Researcher: The target is a bacterial HIT domain-containing protein: MSDCIFCRIVSGALQAHLVYESPSAVAFLDRFPAAPGHTLVVPRIHAETLNDLPDDAIGDFFREVKVVTRKVTGALHPVAFNIGWNHGADAGQRVFHLHVHVLPRYSPGGRGVQAMGSGGDLGELSEIAAAIRSA

The starting nanobody, numbered sequentially along its chain, is: QWQLVESGGGLVQAGGSLRLSCTASGFTFSDYFMGWYRQTAGNEREWVAQIDILGSTKYADSVKGRFTISRDNAKNTVYLQMNSLKPEDTAVYYCAAQDGFDDFGFEKEYWGQGTPVTVSS

In silico complex, binder last:
């Protein structure tokens, strides 16, 4: 908690360019933004990943993501957004406090969020679906 | 021009220890998350450990309790202390510097050339 960069931003112990706060979330600009208005939305409670955010907090948190996208639209007039997050270090998460990127796009005809390269054997869809259902 | 130079790799018996170092130049070291990755032949690079700009650390499950990452901002150096080494730890170890809070596909990242570590049984 006290050694978490985002907990320190939430508490005010570490300065950030805050753009919005509510009882459930804090939003601030990425310190190395990919585009003007690139914003991170974090829950006030410390949850390392989505799986750690209590079920009854999920709705409130994602309502705040929606609020932030509206505020960025009104201020900066992007044409689109990439909205998403990484779950785990092996997917690129570096701060282990859940944060949702709101990345404005300003050019028409842009591409989606760059995916990792294709994996090898993708497996049989019916078998994979059955495995997931039974987990 | 930026540079990351790893050192400290080598051959060690299982159960032994090694300390890797990575010295940086050409960028503001204290602003970057520092990490160690490793790669075996025919496999993708795997994350091993990370230390953030406040000194907070995270580790892959396979190395927790055995490896310790640390940084010395005055020397622009990140370290990986590797204890209780296993043959499975045999790999080329790479140091990395990354400037974002996340790898979201647009962040700057700098990589060293790698230092080989061989753990014999």
């Amino acid at each position: 908690m006290s050694d978490c960069i985002f907990c320190r931003i939430v508490s005010g112990a570490l300065q950030a360019h805050l753009v919005y706060e509510s009882p459930s979330a804090v939003a601030f600009l990425d310190r190395f933004p990919a585009a003007p208005g690139h914003t991170l939305v974090v829950p006030r409670i410390h949850a390392e990943t989505l799986n750690d955010l209590p079920d009854d907090a999920i709705g409130d948190f994602f309502r705040e993501v929606k609020v932030v996208t509206r505020k960025v639209t009104g201020a900066l007039h992007p044409v689109a957004f990439n909205i998403g997050w990484n779950h785990g270090a092996d997917a690129g998460q570096r701060v282990f406090h859940l944060h949702v990127h709101v990345l404005p796009r300003y050019s028409p005809g842009g591409r989606g969020v760059q995916a990792m390269g294709s994996g090898g054997d993708l497996g049989e869809l019916s078998e994979i679906a059955a495995a997931i259902r039974s987990a | 021009q930026w540079q990351l130079v790893e050192s400290g790799g080598g051959l060690v018996q299982a159960g032994g220890s090694l300390r890797l170092s990575c010295t940086a130049s050409g960028f503001t070291f204290s602003d970057y998350f520092m990490g160690w990755y490793r790669q075996t032949a025919g496999n993708e690079r795997e994350w091993v450990a990370q230390i953030d700009i406040l000194g907070s650390t995270k580790y892959a499950d396979s190395v927790k309790g055995r490896f310790t990452i640390s940084r010395d901002n005055a020397k622009n150096t990140v370290y990986l202390q590797m204890n209780s080494l296993k043959p499975e730890d045999t790999a080329v170890y790479y140091c990395a510097a990354q400037d974002g809070f996340d790898d979201f596909g647009f962040e700057k990242e700098y990589w060293g050339q790698g230092t080989p570590v061989t753990v014999s049984s």

Modeller: All structures and binding outcomes here are computed predictions, with no experiment behind them.

Researcher: Should I prioritize Phe101→Tyr in CDR3 when choosing which binders to make?

Modeller: Yes, predicted binding rises, and this becomes the parent for further changes. Like phenylalanine, tyrosine rests against target Phe6, Arg31, Leu40 and Val95 and forms backbone hydrogen bonds with Arg94 and Val95. It also reaches target Ile5 and Asp30, while binder Asp103 gains contact with target Arg94. A ring with a polar tip seems to suit this pocket of mixed hydrophobic and charged residues.

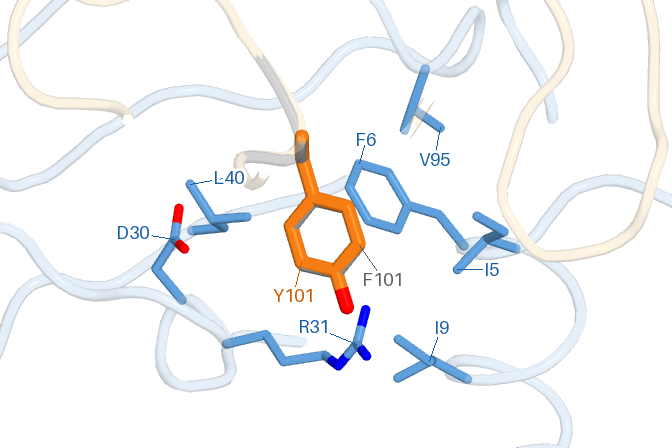
Phe101→Tyr, with the old side chain gray, the new one orange, and target residues including Ile5, Phe6, Asp30 and Val95 blue. Dashes in these pictures mark polar contacts in a single prediction; only those that persist from model to model count as bonds in the text.

Researcher: Could Phe104→Glu, also in CDR3, boost binding?

Modeller: No, predicted binding falls sharply, so the parent stays. Phe104 lies against target Trp85, Asn86, His101 and Val113, whereas the variant has no reliable bound structure. A third consecutive acid after binder Asp102 and Asp103 may be costly in that partly hydrophobic spot.

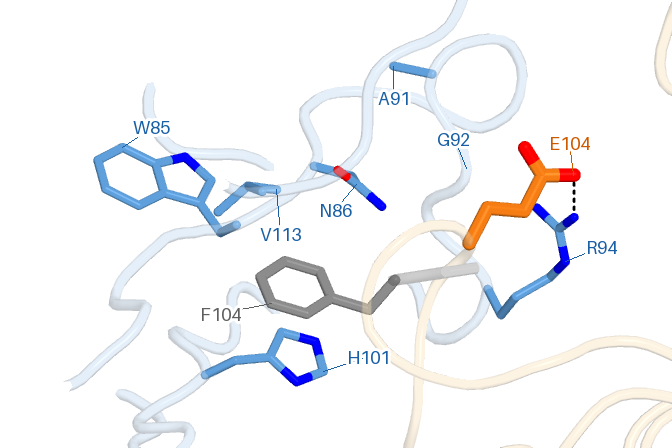
Phe104→Glu with target Trp85, Asn86, His101 and Val113.

Researcher: Which way does Leu54→Gly in CDR2, together with Tyr101→Trp, shift affinity?

Modeller: Steeply downward in the prediction, and neither change is kept. In the parent, Leu54 touches target Ile5 and Tyr101 fills its pocket, but this variant cannot be placed with confidence. Tryptophan may be too bulky, or glycine may sacrifice packing and loosen CDR2. The pair does not separate those possibilities.

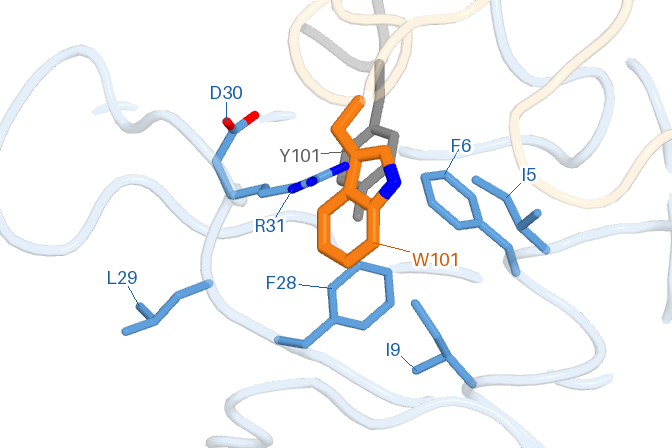
Tyr101→Trp with target Ile5, Phe6, Phe28 and Arg31.

Researcher: Would Asp31→Gln in CDR1 be a gain or a loss?

Modeller: Neither, as modelled, so the parent keeps Asp31. Its salt bridge with target Arg31 gives way to a hydrogen bond from the glutamine's backbone to the same arginine. The charge pairing apparently offers little advantage.

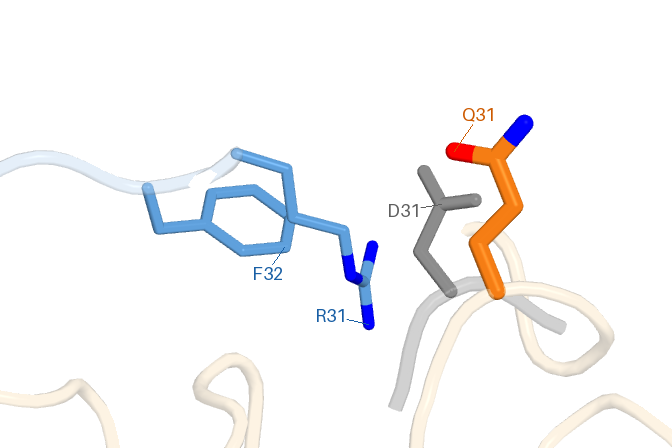
Asp31→Gln with target Arg31 and Phe32.

Researcher: Does Ser56→Lys in CDR2 deserve priority?

Modeller: Not particularly. Predicted binding is about the same, and the parent stands. Serine only grazes target Asp3, while lysine lies against it and forms a salt bridge. Elsewhere, binder Asp103 loses its packing against target Arg94. The new bridge may only just repay that loss and the cost of restraining a flexible, hydrated side chain.

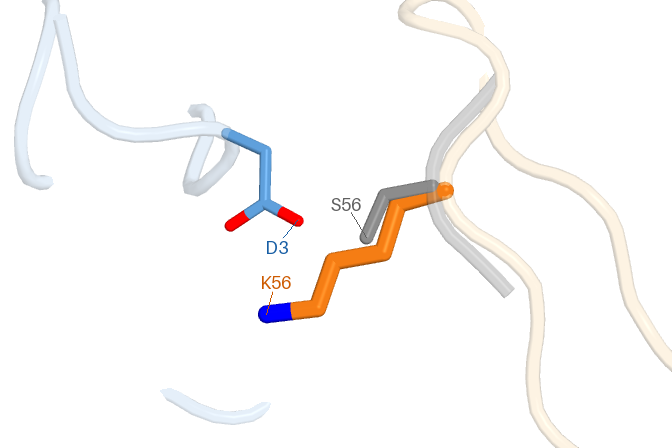
Ser56→Lys with target Asp3.

Researcher: Could Tyr101→Arg strengthen binding?

Modeller: No, it is predicted to weaken it, so tyrosine stays. Arginine contacts target Asp30 and Phe32 and hydrogen-bonds to the Phe32 backbone, but gives up the hydrophobic pocket and the backbone bonds to Arg94 and Val95. Binder Asp102 gains contact with target Gly92 and Gln93 while losing hydrogen bonds to Asn86, Arg94 and His101. The ring probably helps position its neighbour too.

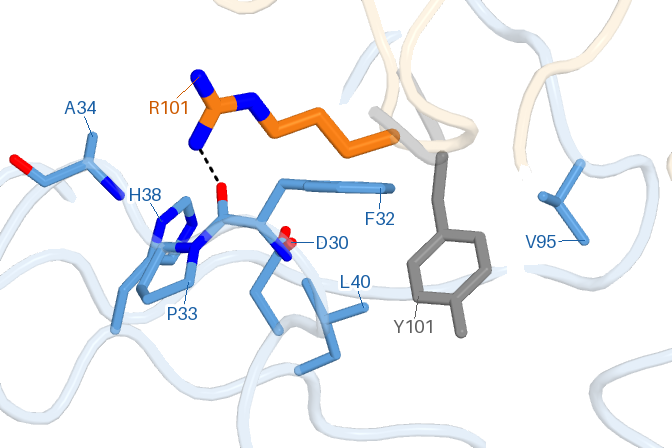
Tyr101→Arg with target Asp30, Phe32, Leu40 and Val95.

Researcher: In which direction do Gln98→Asn and Glu107→Gly, both in CDR3, move affinity?

Modeller: Neither direction. Predicted affinity is roughly level, and the pair is not adopted. The shorter amide at 98 still touches and hydrogen-bonds to target Arg94, and position 107 has no persistent contact before or after. Binder Asp103 loses a salt bridge to target Arg94, with no evident net cost.

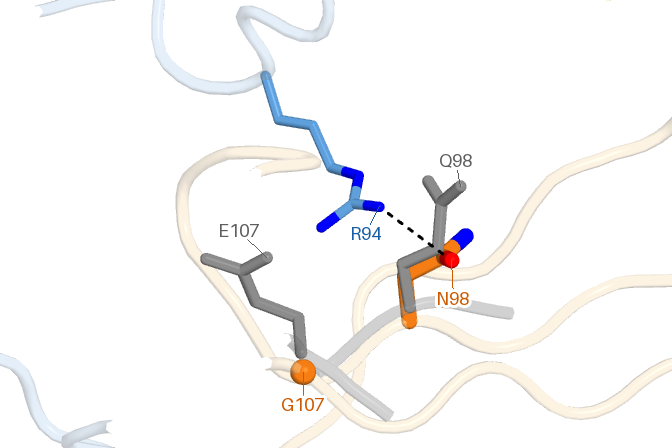
Gln98→Asn and Glu107→Gly with target Arg94.

Researcher: Would Ile53→Glu with Lys58→Glu, both in CDR2, be a gain or a loss?

Modeller: A large predicted loss, leaving the parent in place. Ile53 rests on target Ile5, while Lys58 forms a salt bridge with target Glu48 and lies against Phe96. The variant has no dependable binding position. Putting a charge beside Ile5 and turning attraction to Glu48 into repulsion could each contribute.

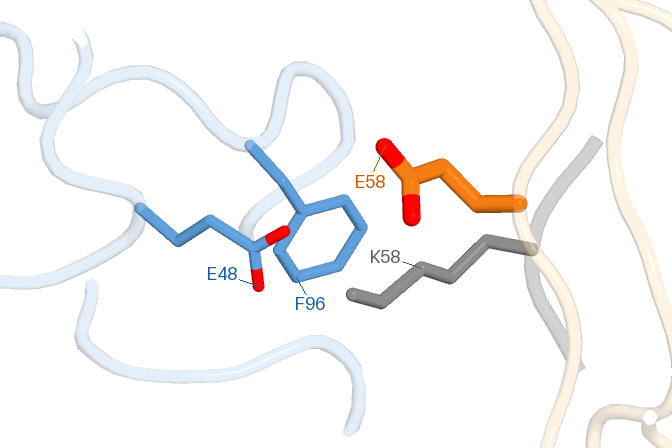
Lys58→Glu with target Glu48 and Phe96.

Researcher: Should Asp99→Asn in CDR3 move up my list?

Modeller: There is no particular reason, as computed binding hardly changes, and Asp99 stays. Both side chains sit against target Phe32, suggesting that this contact does not need a charge. Binder Phe104 also loses contact with target Trp85.

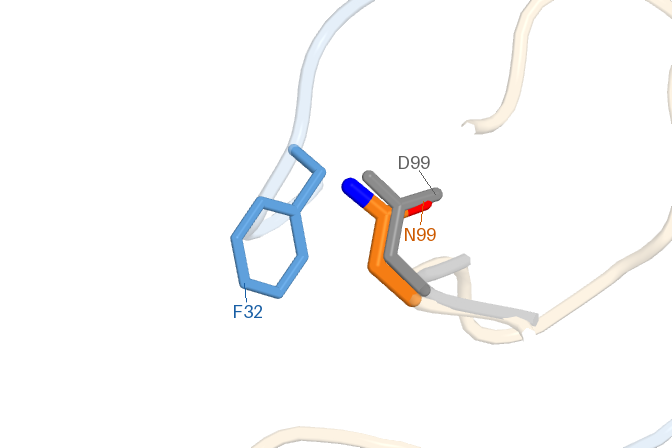
Asp99→Asn with target Phe32.

Researcher: Could Phe104→Thr combined with Glu107→Gly boost binding?

Modeller: Yes, predicted binding improves, and both join Tyr101 in the new parent. Threonine gives up the ring's packing against target Trp85, Asn86, His101 and Val113, only brushing Asn86. Position 107 goes from no lasting contact to grazing target Phe32, and the backbone of binder Gly100 gains a hydrogen bond to target Arg94. Smaller residues may let the loop settle better, but neither change appears alone, so the credit belongs to the pair.

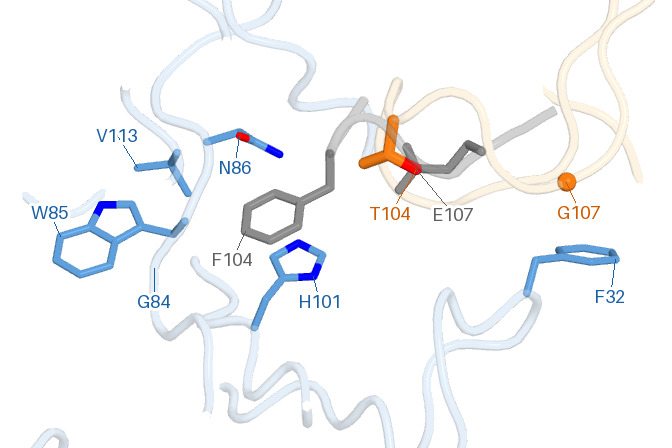
Phe104→Thr and Glu107→Gly with target Phe32, Trp85, Asn86 and His101.

Researcher: Where does affinity go with Asp31→Trp and Tyr101→Leu?

Modeller: Far downward, by prediction, so both are dropped. In this parent, the Asp31 backbone hydrogen-bonds to target Arg31, and Tyr101 sits among target Phe6, Arg31, Leu40 and Val95. No convincing complex emerges for the variant. Leucine may fill the pocket less well than a flat ring, though the bulky tryptophan could also be responsible.

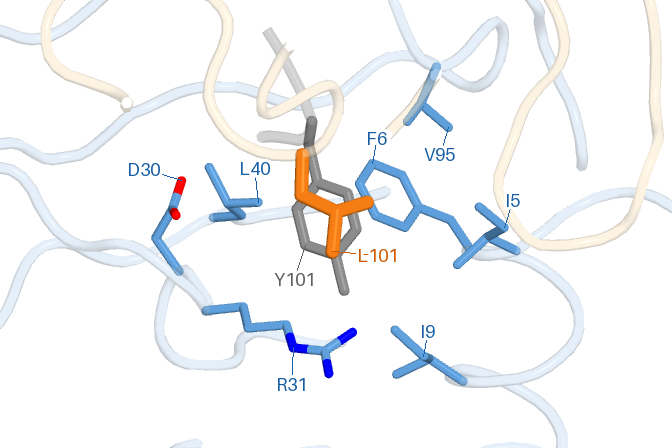
Tyr101→Leu with target Phe6, Arg31, Leu40 and Val95.

Researcher: Is Tyr101→Gln a gain or a loss?

Modeller: A large loss in modelled binding, so the parent keeps tyrosine. Glutamine still touches target Phe6 and hydrogen-bonds to the Arg31 backbone, but loses the other packing and the backbone bonds to Arg94 and Val95. Binder Gly100 loses its bond to target Arg94, and binder Asp102 its bonds to target Asn86 and His99. Binder Asp99 also ends up near the like-charged target Asp30.

A salt bridge from binder Asp31 to target Arg31 and a backbone bond from binder Asp103 to target Asn86 apparently cannot compensate. Again, the ring seems to organize the surrounding loop.

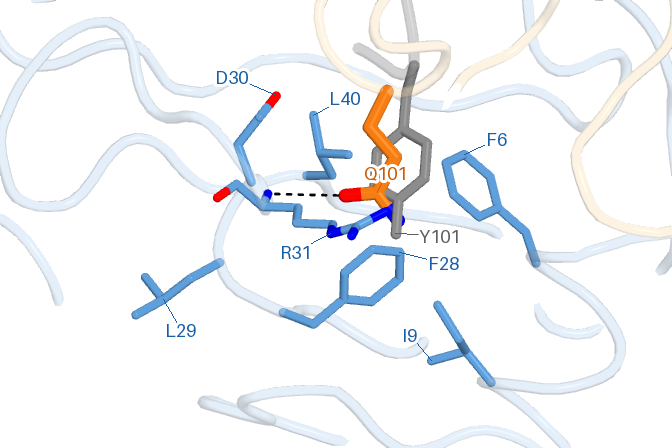
Tyr101→Gln with target Phe6, Asp30, Arg31 and Leu40.

Researcher: Should I prioritize Phe33→Tyr in CDR1 with Glu109→Asp in CDR3?

Modeller: No, predicted binding drops heavily, and the parent is retained. Phe33 nestles against target Ile5, Arg94 and Val95, while Glu109 scarcely reaches Arg94. The variant's placement is uncertain. A hydroxyl at 33 might lack room or a hydrogen-bond partner, but an effect from shortening residue 109 cannot be excluded.

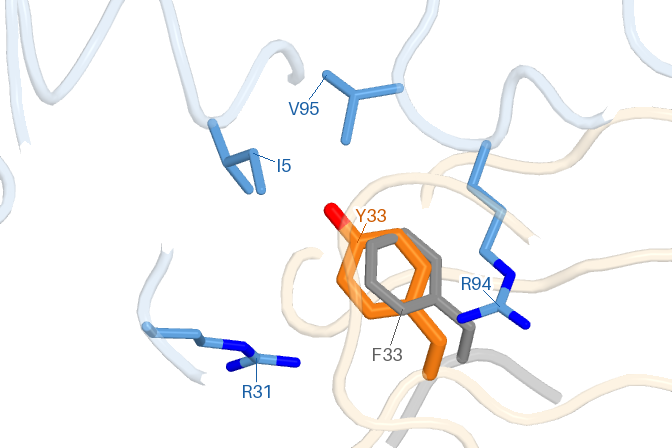
Phe33→Tyr with target Ile5, Arg31, Arg94 and Val95.

Researcher: Could Phe33→Asp with Leu54→Ile improve binding?

Modeller: No, it is expected to reduce binding greatly, and neither carries forward. The parent's Phe33 and Leu54 both meet target Ile5, with Leu54 also touching target Arg8. The variant yields no trustworthy complex. Replacing a hydrophobic ring with a small acid plausibly hurts, although isoleucine's different branching may matter too.

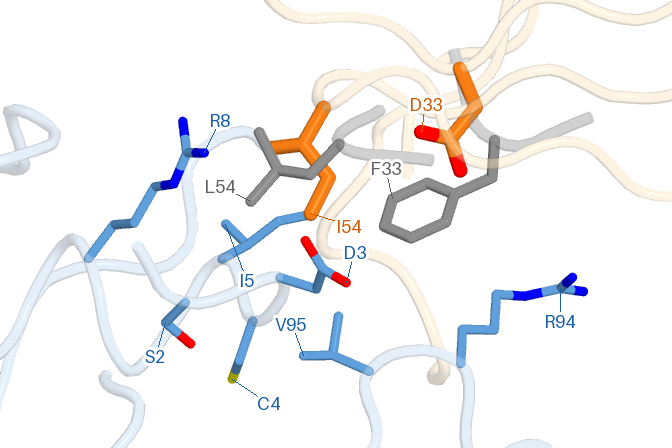
Phe33→Asp and Leu54→Ile with target Ile5, Arg8, Arg94 and Val95.

Researcher: Which way does Phe106→Gly in CDR3 shift affinity?

Modeller: Upward, in the prediction, making this the new parent. Phenylalanine leans on target Ala34, whereas glycine forms a backbone-to-backbone hydrogen bond with target Phe32. Binder Thr104 now hydrogen-bonds to target Asn86 and contacts His101, and the backbone of binder framework residue Trp47 bonds to target Asp90. Removing the ring probably lets the main chain approach more closely.

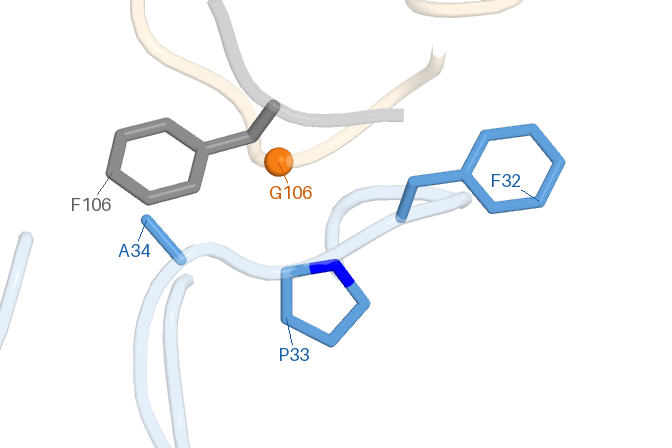
Phe106→Gly with target Phe32, Pro33 and Ala34.

Researcher: Would Asp52→Arg in CDR2 with Gly105→Arg in CDR3 be a gain or a loss?

Modeller: A severe predicted loss, so the parent holds. Asp52 sits against target Ile5, and Gly105 skims target Asp30, Phe32, Ala34 and His38. With the arginines, no bound arrangement is reliable. Either site may lack room for a long, positively charged side chain.

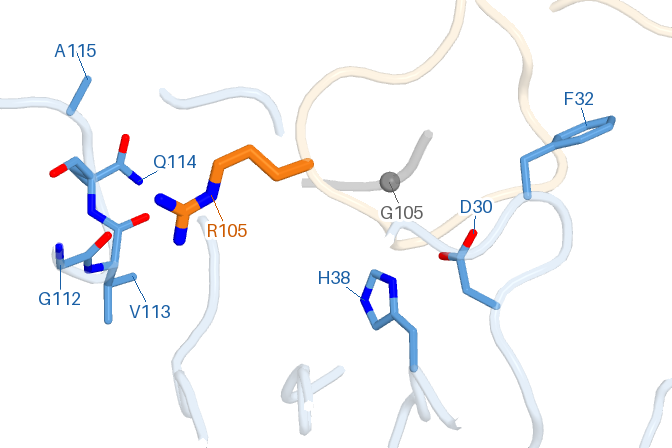
Gly105→Arg, with the variant overlaid on the parent's pose, beside target Asp30, Phe32, His38 and Val113.

Researcher: Which design is best overall?

Modeller: The one carrying Phe101→Tyr, Phe104→Thr, Phe106→Gly and Glu107→Gly. It is predicted to bind far better than the start, with moderate confidence in its interface. Its sequence is: QWQLVESGGGLVQAGGSLRLSCTASGFTFSDYFMGWYRQTAGNEREWVAQIDILGSTKYADSVKGRFTISRDNAKNTVYLQMNSLKPEDTAVYYCAAQDGYDDTGGGKEYWGQGTPVTVSS

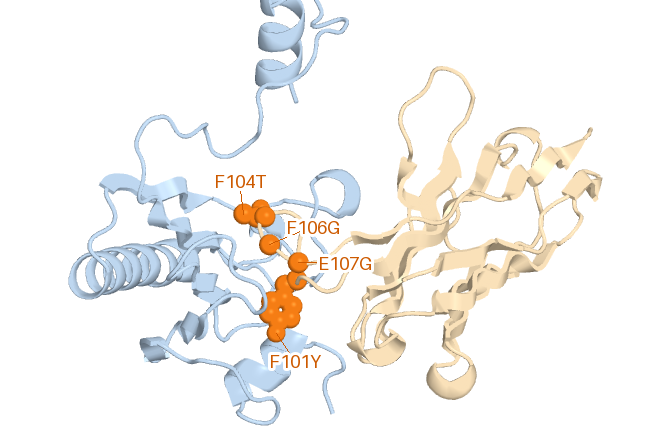
The whole final complex, with the target pale blue, the binder pale orange and side chains that differ from the start as orange spheres.

Researcher: What does this target want from a binder?

Modeller: The predictions favor a single aromatic ring at binder position 101, preferably tyrosine, seated among target Phe6, Arg31, Leu40 and Val95. Beside it, binder Asp102 hydrogen-bonds to target Asn86, His99 and His101, and binder Asp103 pairs with target Arg94, though neither aspartate is varied here. Further along CDR3, they favor small residues: glycine at 106, and Thr104 together with Gly107.

Outside that loop, they favor keeping hydrophobic Phe33, Ile53 and Leu54 around target Ile5, and positive Lys58 opposite target Glu48, although that evidence comes from paired changes. The swaps at binder positions 31, 56 and 99, each made alone, matter little.

The predictions argue against arginine or glutamine at 101 and glutamate at 104. More tentatively, because these come with other changes, they disfavor tryptophan or leucine at 101, added polarity at 33, acids at 53 and 58, and arginine at 52 or 105.